# A minibinder against a Homalodisca lipocalin-domain protein

A loop tryptophan is the most distinctive residue of this site on the target, a lipocalin/cytosolic fatty-acid binding domain-containing protein from Homalodisca. The site also takes in an N-terminal loop and a helix that mixes charged and small hydrophobic side chains.

Target sequence: MVSSALFCLFLVPYVLTDDVCDLCPGTIPLQRVPSTGVGTWWTVLATNTSSGQCGIRNNQPPCECTGFQINCNLHQSYIPDYNVTVFGYNTKTYVYERKQAELSLVDEYQPWAIFNFKDKSSGSTTVMSALDTDDHKTFIIFYLCGVTTAEGEPIVIVVAKSKDGLSSESQERVDAVLKANNICKDKLVAFNTSECADI

Starting binder, 85 residues: GITIEETPLSDGSLYIAYRDSNGSPMAFYYDKKDDSVTGNPASKFISDAALDAMLAKVEDPKVQEKMRAFYEKLKAQYEAYKARQ

Predicted complex (target, then binder):
């Protein structure tokens, strides 16, 4: 007989999928079902990560100018589905590295922004929350649910629409959201994207 | 204990967050530029008394009213969602 601990592990994932709020514990995601997040978004502030190819999970040298390029599916529905290119510039090879992904709501009937982020090549899926955005005008704060660095830090990615970064107003809002989510801004790395080549 | 954190922004916008000892977060953001409210979804609806205490921190009664209206709308949406499961 499988132990009670193993049985609870199988039940815990099943229970969590019945209530999407349990997929990203300890966060305060603002309700926004994204209908328009399309465009190129540049990483301006993020957790220090150095795993794999350049992009949102590897923003350290030789990687720079990381971000998302988000496109909606042409077959529009009330449930957002997005094709996403995760990109980052490799300063040793002088090219943007690109990885294709898909961003979709974990539950079509939920009033909050919690997504499956699926790597199209491997099929690997991470739960990702949009903690806040100003209606996709200038910034989005992404949070990887259930994932930390080896040091135990949450993985947060703040992206800006403009290569020039965030306005002082947007920065104040981002700071407030990070504080409310117990995310220590001093442990995040800031990136200057103003000179990034177009992808 | 209960923590209510209010963060006014320089443009008159306001972020307000509620946490209890279980880390049950609730937050609103009022955007002065377009007079709009966004807020936390249904996962952490709180007691009427807790909501009243939270919104009492908001100085402007028109903003307080907008946040309450938004909260009640979200709660209704969540209850409808749960009824369909």

Structures and effects alike come from computer modelling of the interface, and none has been checked by experiment.

In the starting design, binder T7, L9, Y15 and Y29 lie against the target helix between E172 and A180. Binder P25 and A27 meet target I28, while binder P41 and Y78 touch the tryptophan, W112. Each round mutates the parent, meaning the best design so far, and is judged against it.

## The binder's sheet and its adjoining loops

Round 1 pairs Y29F with S43D, and the predicted effect is neutral, so the parent stays. Binder F29 rests on target R173 as the tyrosine does, which suggests that the hydroxyl is dispensable here. Binder position 43 goes from grazing target C21 and W112 to packing against C21. Elsewhere, binder F70 gains contact with target Q31, and binder Y81 loses its hydrogen bond to target Q110.

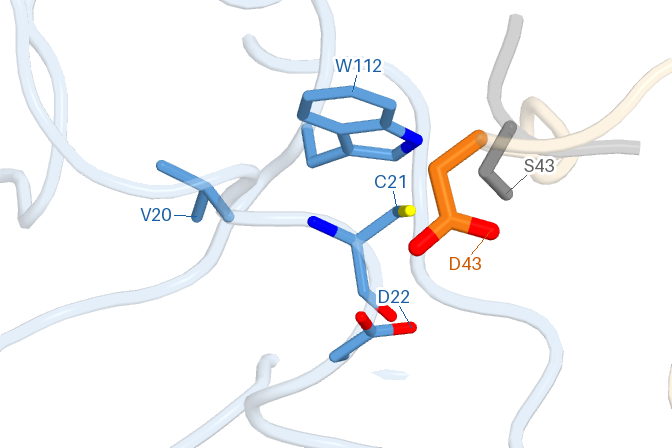
Binder S43D, with the old side chain in gray, the new one in orange, and target V20, C21, D22 and W112 in blue. Throughout, dashed lines are the polar contacts of just the one model drawn; the text follows the consensus of the predictions, so the two can differ.

Round 2 makes E5R on the first strand, with no appreciable predicted effect. The salt bridge to target K179 gives way to a glancing contact, as expected between two positive side chains. The pose shifts, and binder R19, Y78 and Y81 each lose an interaction. The contacts do not explain why these losses cost so little.

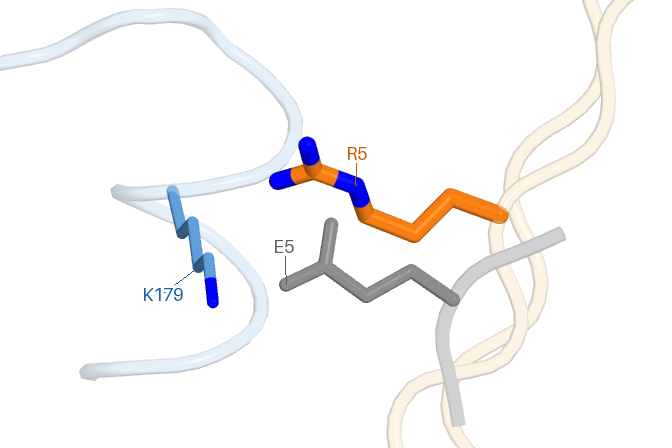
Binder E5R beside target K179.

Round 3 tries L9F, and the predicted effect is negative. In the parent, this first-strand leucine lies against target E172 and R173, whose side chains offer nonpolar stems beneath their charged tips. The mutant cannot be placed reliably on the target, so a poor fit of the larger, flat ring is only an inference.

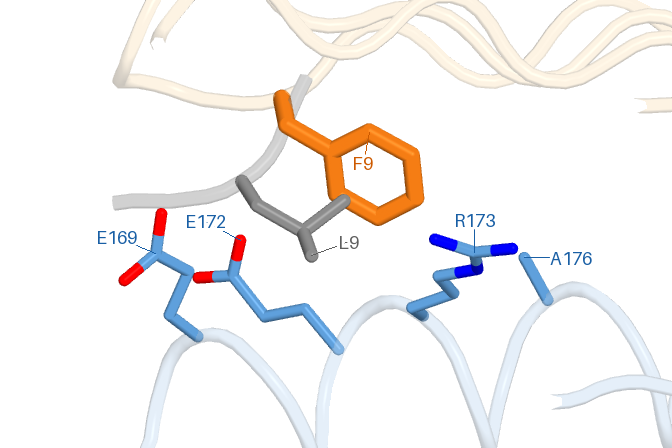
Binder L9F with target E169, E172, R173 and A176.

Round 4 combines Y29T and N40L, for a large negative predicted effect. Threonine removes the ring that covers target R173, while leucine replaces a fourth-strand amide that only brushes target I28, P29 and L30. No dependable pose emerges, and this round cannot divide the loss between the two mutations.

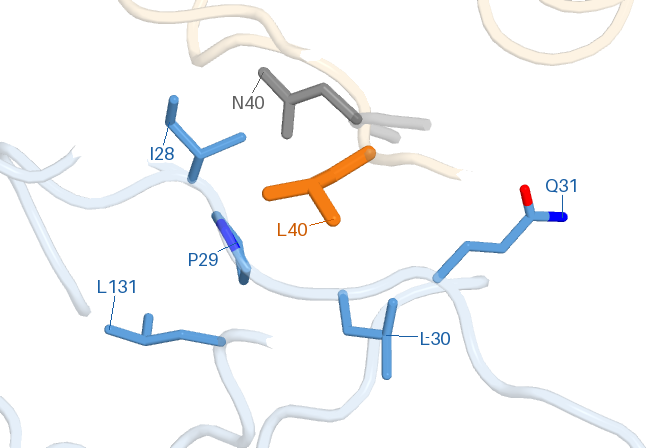
Binder N40L with target I28, P29, L30, Q31 and L131.

## Around the helix residues E169, E172 and R173 of the target

Round 5 introduces D11S, and its predicted effect is positive. The parent's loop aspartate sits close to target E169, setting two negative charges side by side. Serine removes one charge and hydrogen bonds to that same glutamate, plausibly turning repulsion into attraction. Binder R19 also gains a hydrogen bond to the backbone of target G26. D11S is carried forward.

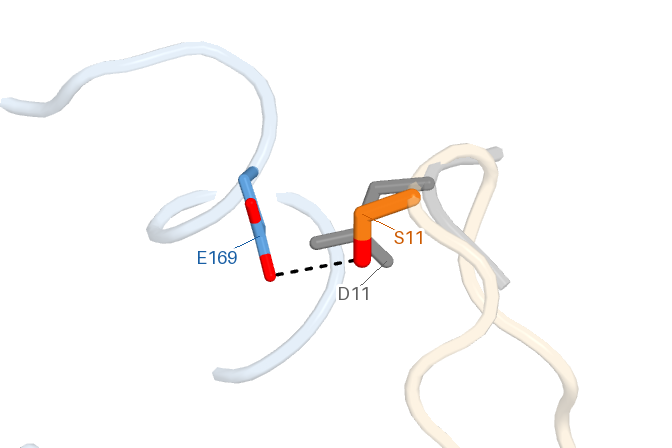
Binder D11S beside target E169.

In round 6, T38S has a neutral predicted effect and is not kept. Either side chain on the fourth strand only skims target R173, so the methyl group appears to contribute little. New hydrogen bonds join binder S13 and Y29 to target E169, and the backbones of binder G39 and target Q31, without a clear benefit.

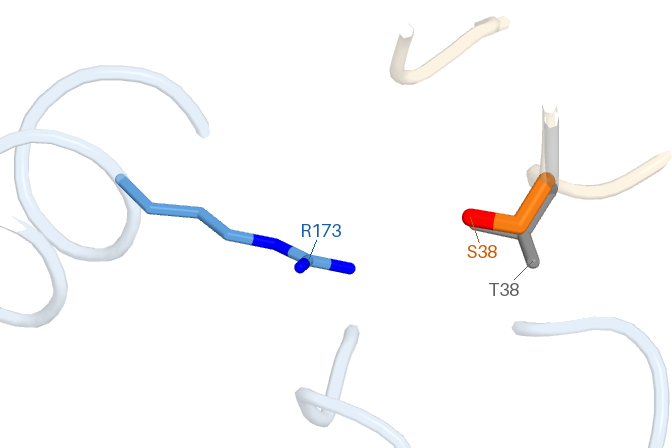
Binder T38S beside target R173.

Round 7 makes L9A and S43T together, and the predicted effect is strongly negative. In the parent, binder L9 covers target E172 and R173, and binder S43 touches target C21. The mutant's placement is too uncertain to read contacts from. Losing most of the leucine side chain is a likely cause, but neither mutation is tested alone.

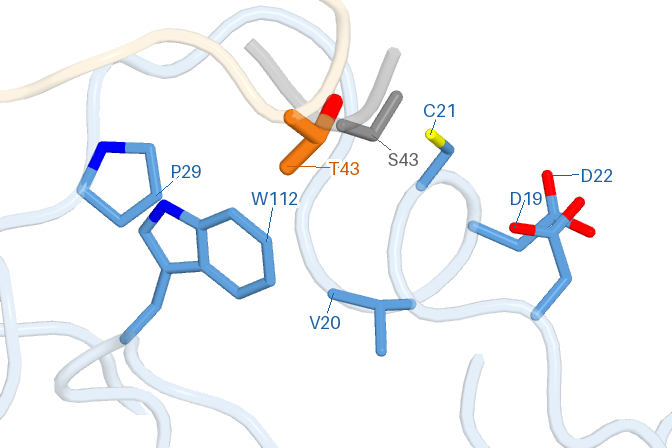
Binder S43T with target D19, V20, C21, D22, P29 and W112.

Round 8 tests S43N, which leaves the prediction essentially unchanged. Asparagine sits against target C21 just as serine does, and the parent is retained. Together with S43D, this suggests that the loop position accepts several small polar residues, and it points indirectly to L9A as the liability in round 7.

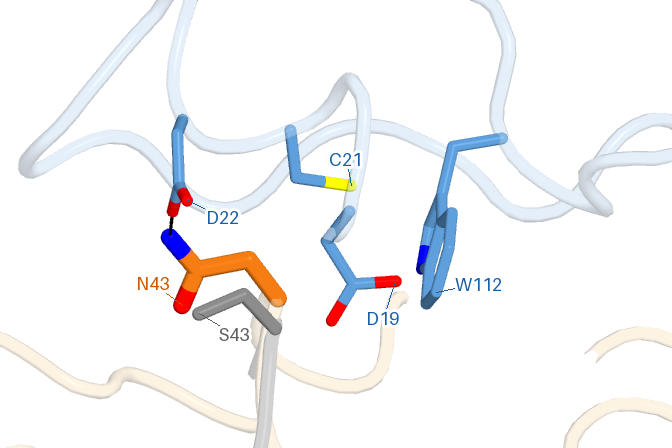
Binder S43N with target D19, C21, D22 and W112.

For S10R, in round 9, the predicted effect is negative. Binder S10 hydrogen bonds to target E172 through both its backbone and its hydroxyl. Arginine keeps the backbone bond and trades the other for packing and a salt bridge. Farther away, binder E5 loses its packing against target K179, while binder A42 and Y81 gain contacts. These changes do not readily explain the decline, though restraining a long, flexible side chain may cost more than the salt bridge returns.

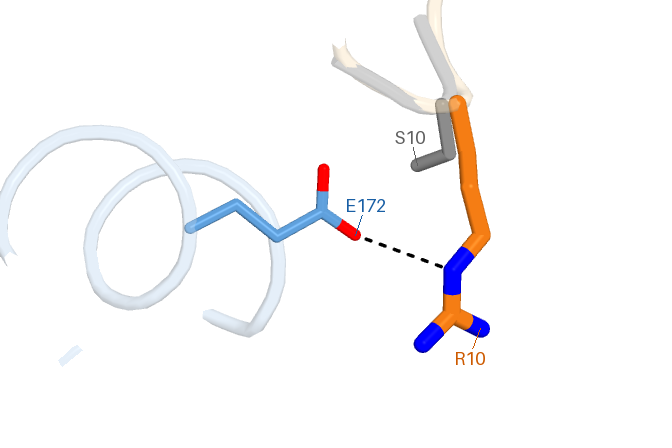
Binder S10R beside target E172.

Round 10 makes Y29L, with a large negative predicted effect. Leucine still reaches target R173, but the binder shifts, and its S11 now packs against target E169. Phenylalanine is tolerated at position 29, whereas the leucine and threonine variants both fare badly. The likely requirement is an aromatic ring, whose broad face suits an arginine neighbour.

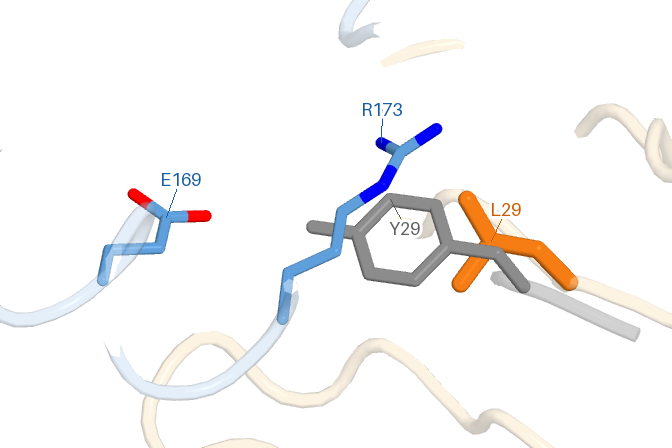
Binder Y29L with target E169 and R173.

Round 11 brings S11V, and the predicted effect is strongly negative. Valine cannot make the serine's side-chain hydrogen bond to target E169, and its branched shape may also strain the binder loop. Both explanations are tentative because the mutant has no trustworthy pose. Of the residues tried here, the small, uncharged hydrogen-bond donor does best.

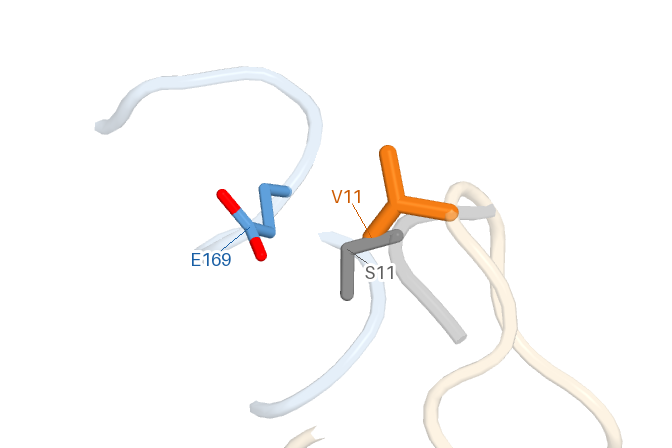
Binder S11V beside target E169.

## The target's N-terminal and tryptophan loops

Round 12 places F70E in the binder's second helix, and the predicted effect is positive. Phenylalanine leans on target Q31, whereas glutamate has no consistent target partner in this model. Binder S13 and Y29 gain hydrogen bonds to target E169, and binder N40 loses its packing against target I28 and P29. The same E169 bonds appear without benefit in round 6, so the contacts leave this gain unexplained. F70E joins the parent.

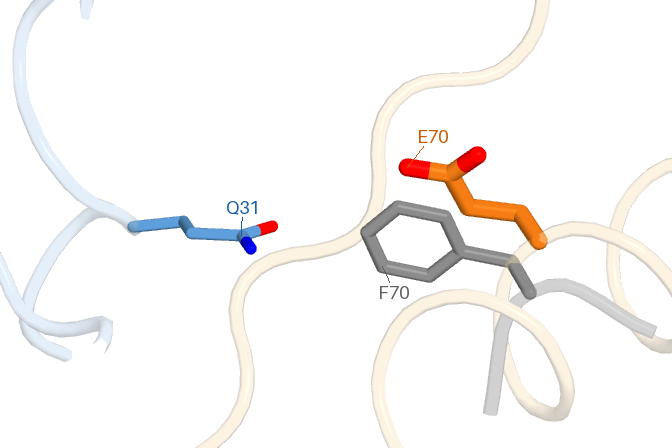
Binder F70E beside target Q31.

In round 13, P25A has a positive predicted effect and is carried forward. Proline on the third strand touches target T27 and I28, while alanine keeps only I28. The pose shifts, bringing binder N40 against target P29 and binder P41 and Y81 against target W112, as binder Y78 leaves target P111. The smaller, less constrained residue may let the binder settle better around the tryptophan.

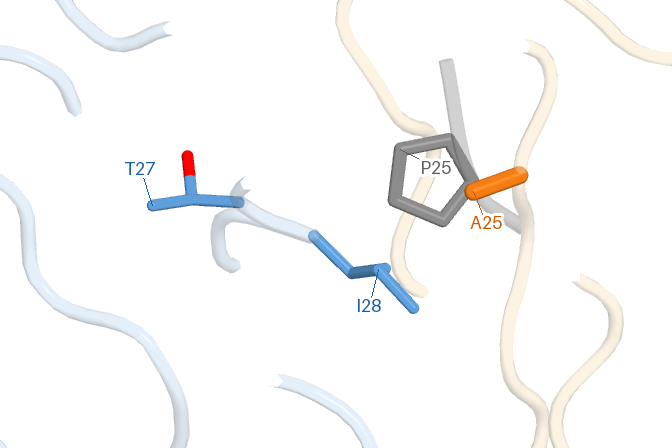
Binder P25A with target T27 and I28.

Round 14 couples E5L with P41Y, and the predicted effect is positive. Where binder E5 touches target K179, leucine covers both K179 and A180. Binder P41 contacts target Q31 and W112, whereas tyrosine lies against P111 and W112 and makes a backbone hydrogen bond to W112. An aromatic ring is a natural partner for proline and tryptophan, and replacing proline also frees a backbone NH.

Nearby, binder N40 exchanges hydrogen bonds with target L131 and D132 for one to the backbone of Q31. Binder Q77 reaches target P111, and binder A42 loses its backbone bond to W112. Both mutations enter the parent. Added nonpolar contact may explain the gain, but neither can be credited separately.

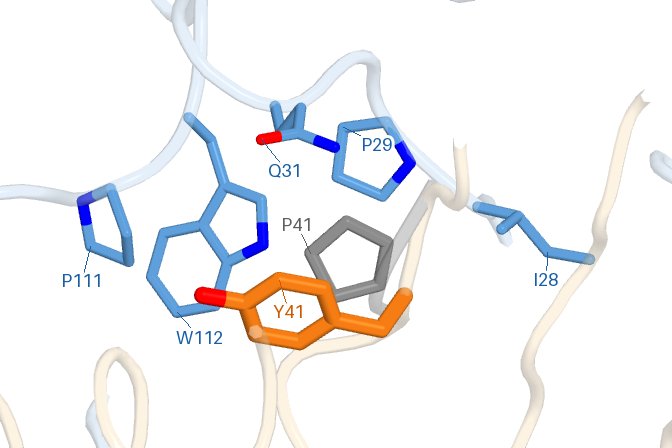
Binder P41Y with target I28, P29, Q31, P111 and W112.

## The binder's first two strands along the target helix

Round 15 tries L9Y, for which the predicted effect is negative. Tyrosine preserves the packing against target E172 and R173 and adds a hydrogen bond to the E172 backbone. However, neighbouring binder S10 loses both of its bonds to E172. Taken with L9F, this suggests that an aromatic ring fits poorly here and can disturb the adjacent loop.

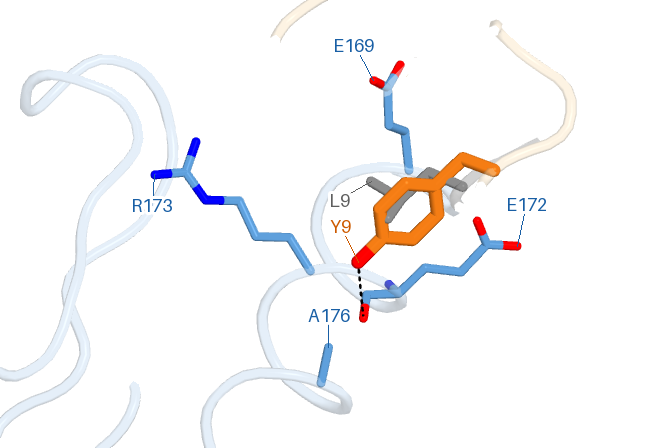
Binder L9Y with target E169, E172, R173 and A176.

Round 16 makes R19V, and the predicted effect is neutral, leaving the parent in place. Arginine on the second strand bridges the backbones of target G26 and A180 with hydrogen bonds. Valine forms neither and makes only faint contact with target I28 and A180, so the bridge seems to add little net benefit.

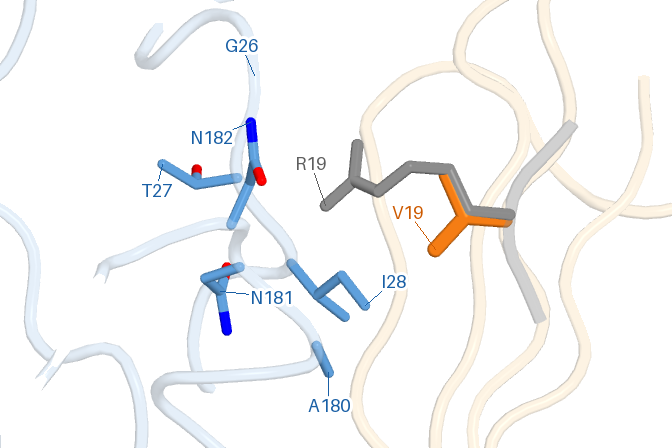
Binder R19V with target G26, T27, I28, A180, N181 and N182.

In round 17, R19K likewise has no clear predicted effect and is not adopted. Lysine keeps the hydrogen bonds to the backbones of target G26 and A180 and adds packing against I28. Since arginine, lysine and valine perform alike, the position appears permissive.

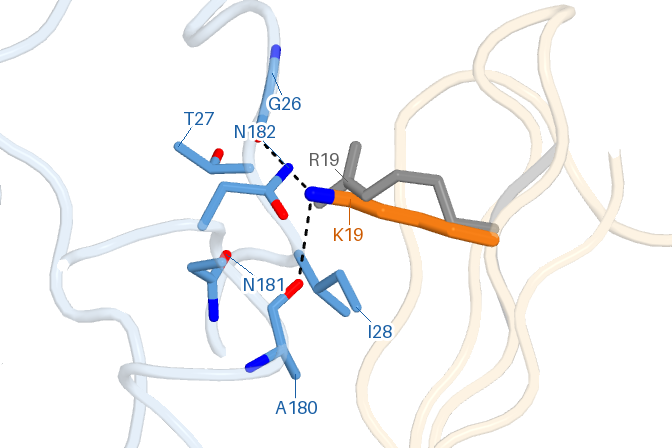
Binder R19K with target G26, T27, I28, A180, N181 and N182.

## The interface as a whole

The best design is the parent from round 14, carrying E5L, D11S, P25A, P41Y and F70E. Their combined predicted effect relative to the start is strongly positive, and the interface is modelled with confidence.

Final binder: GITILETPLSSGSLYIAYRDSNGSAMAFYYDKKDDSVTGNYASKFISDAALDAMLAKVEDPKVQEKMRAEYEKLKAQYEAYKARQ

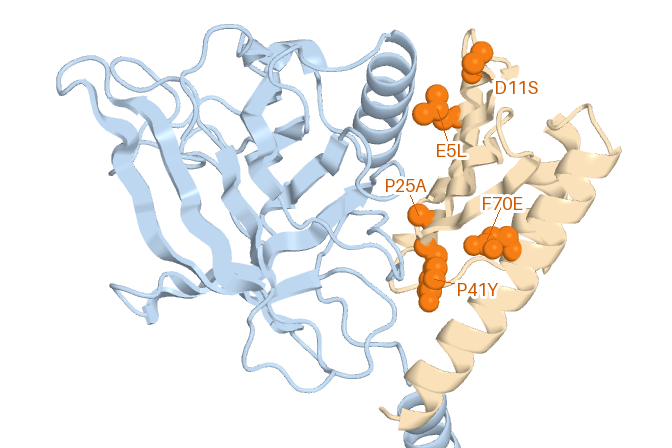
The final complex, with the target in pale blue, the binder in pale orange and the side chains that differ from the start as orange spheres.

Along the target helix, the predictions favor leucine at binder position 9 against E172 and R173, and an aromatic ring at binder position 29 against R173. They favor serines at binder positions 10 and 11, which hydrogen bond to target E172 and E169 respectively. Binder T7 and Y15 cover the helix's hydrophobic patch, though neither is varied.

At the target loops, the predictions favor alanine at binder position 25 beside I28. They also prefer glutamate to phenylalanine at binder position 70, which hydrogen bonds to target Q31 in the final model. Binder Y41 against target P111 and W112 is favored as a pair with binder L5 over target K179 and A180. Binder Y81 makes broad contact with the tryptophan loop, but its contribution is untested. Binder positions 19, 38 and 43 show some latitude.

The predictions argue against an acidic residue or valine at binder position 11, arginine at 10, an aromatic ring or probably a very short side chain at 9, and loss of the ring at 29.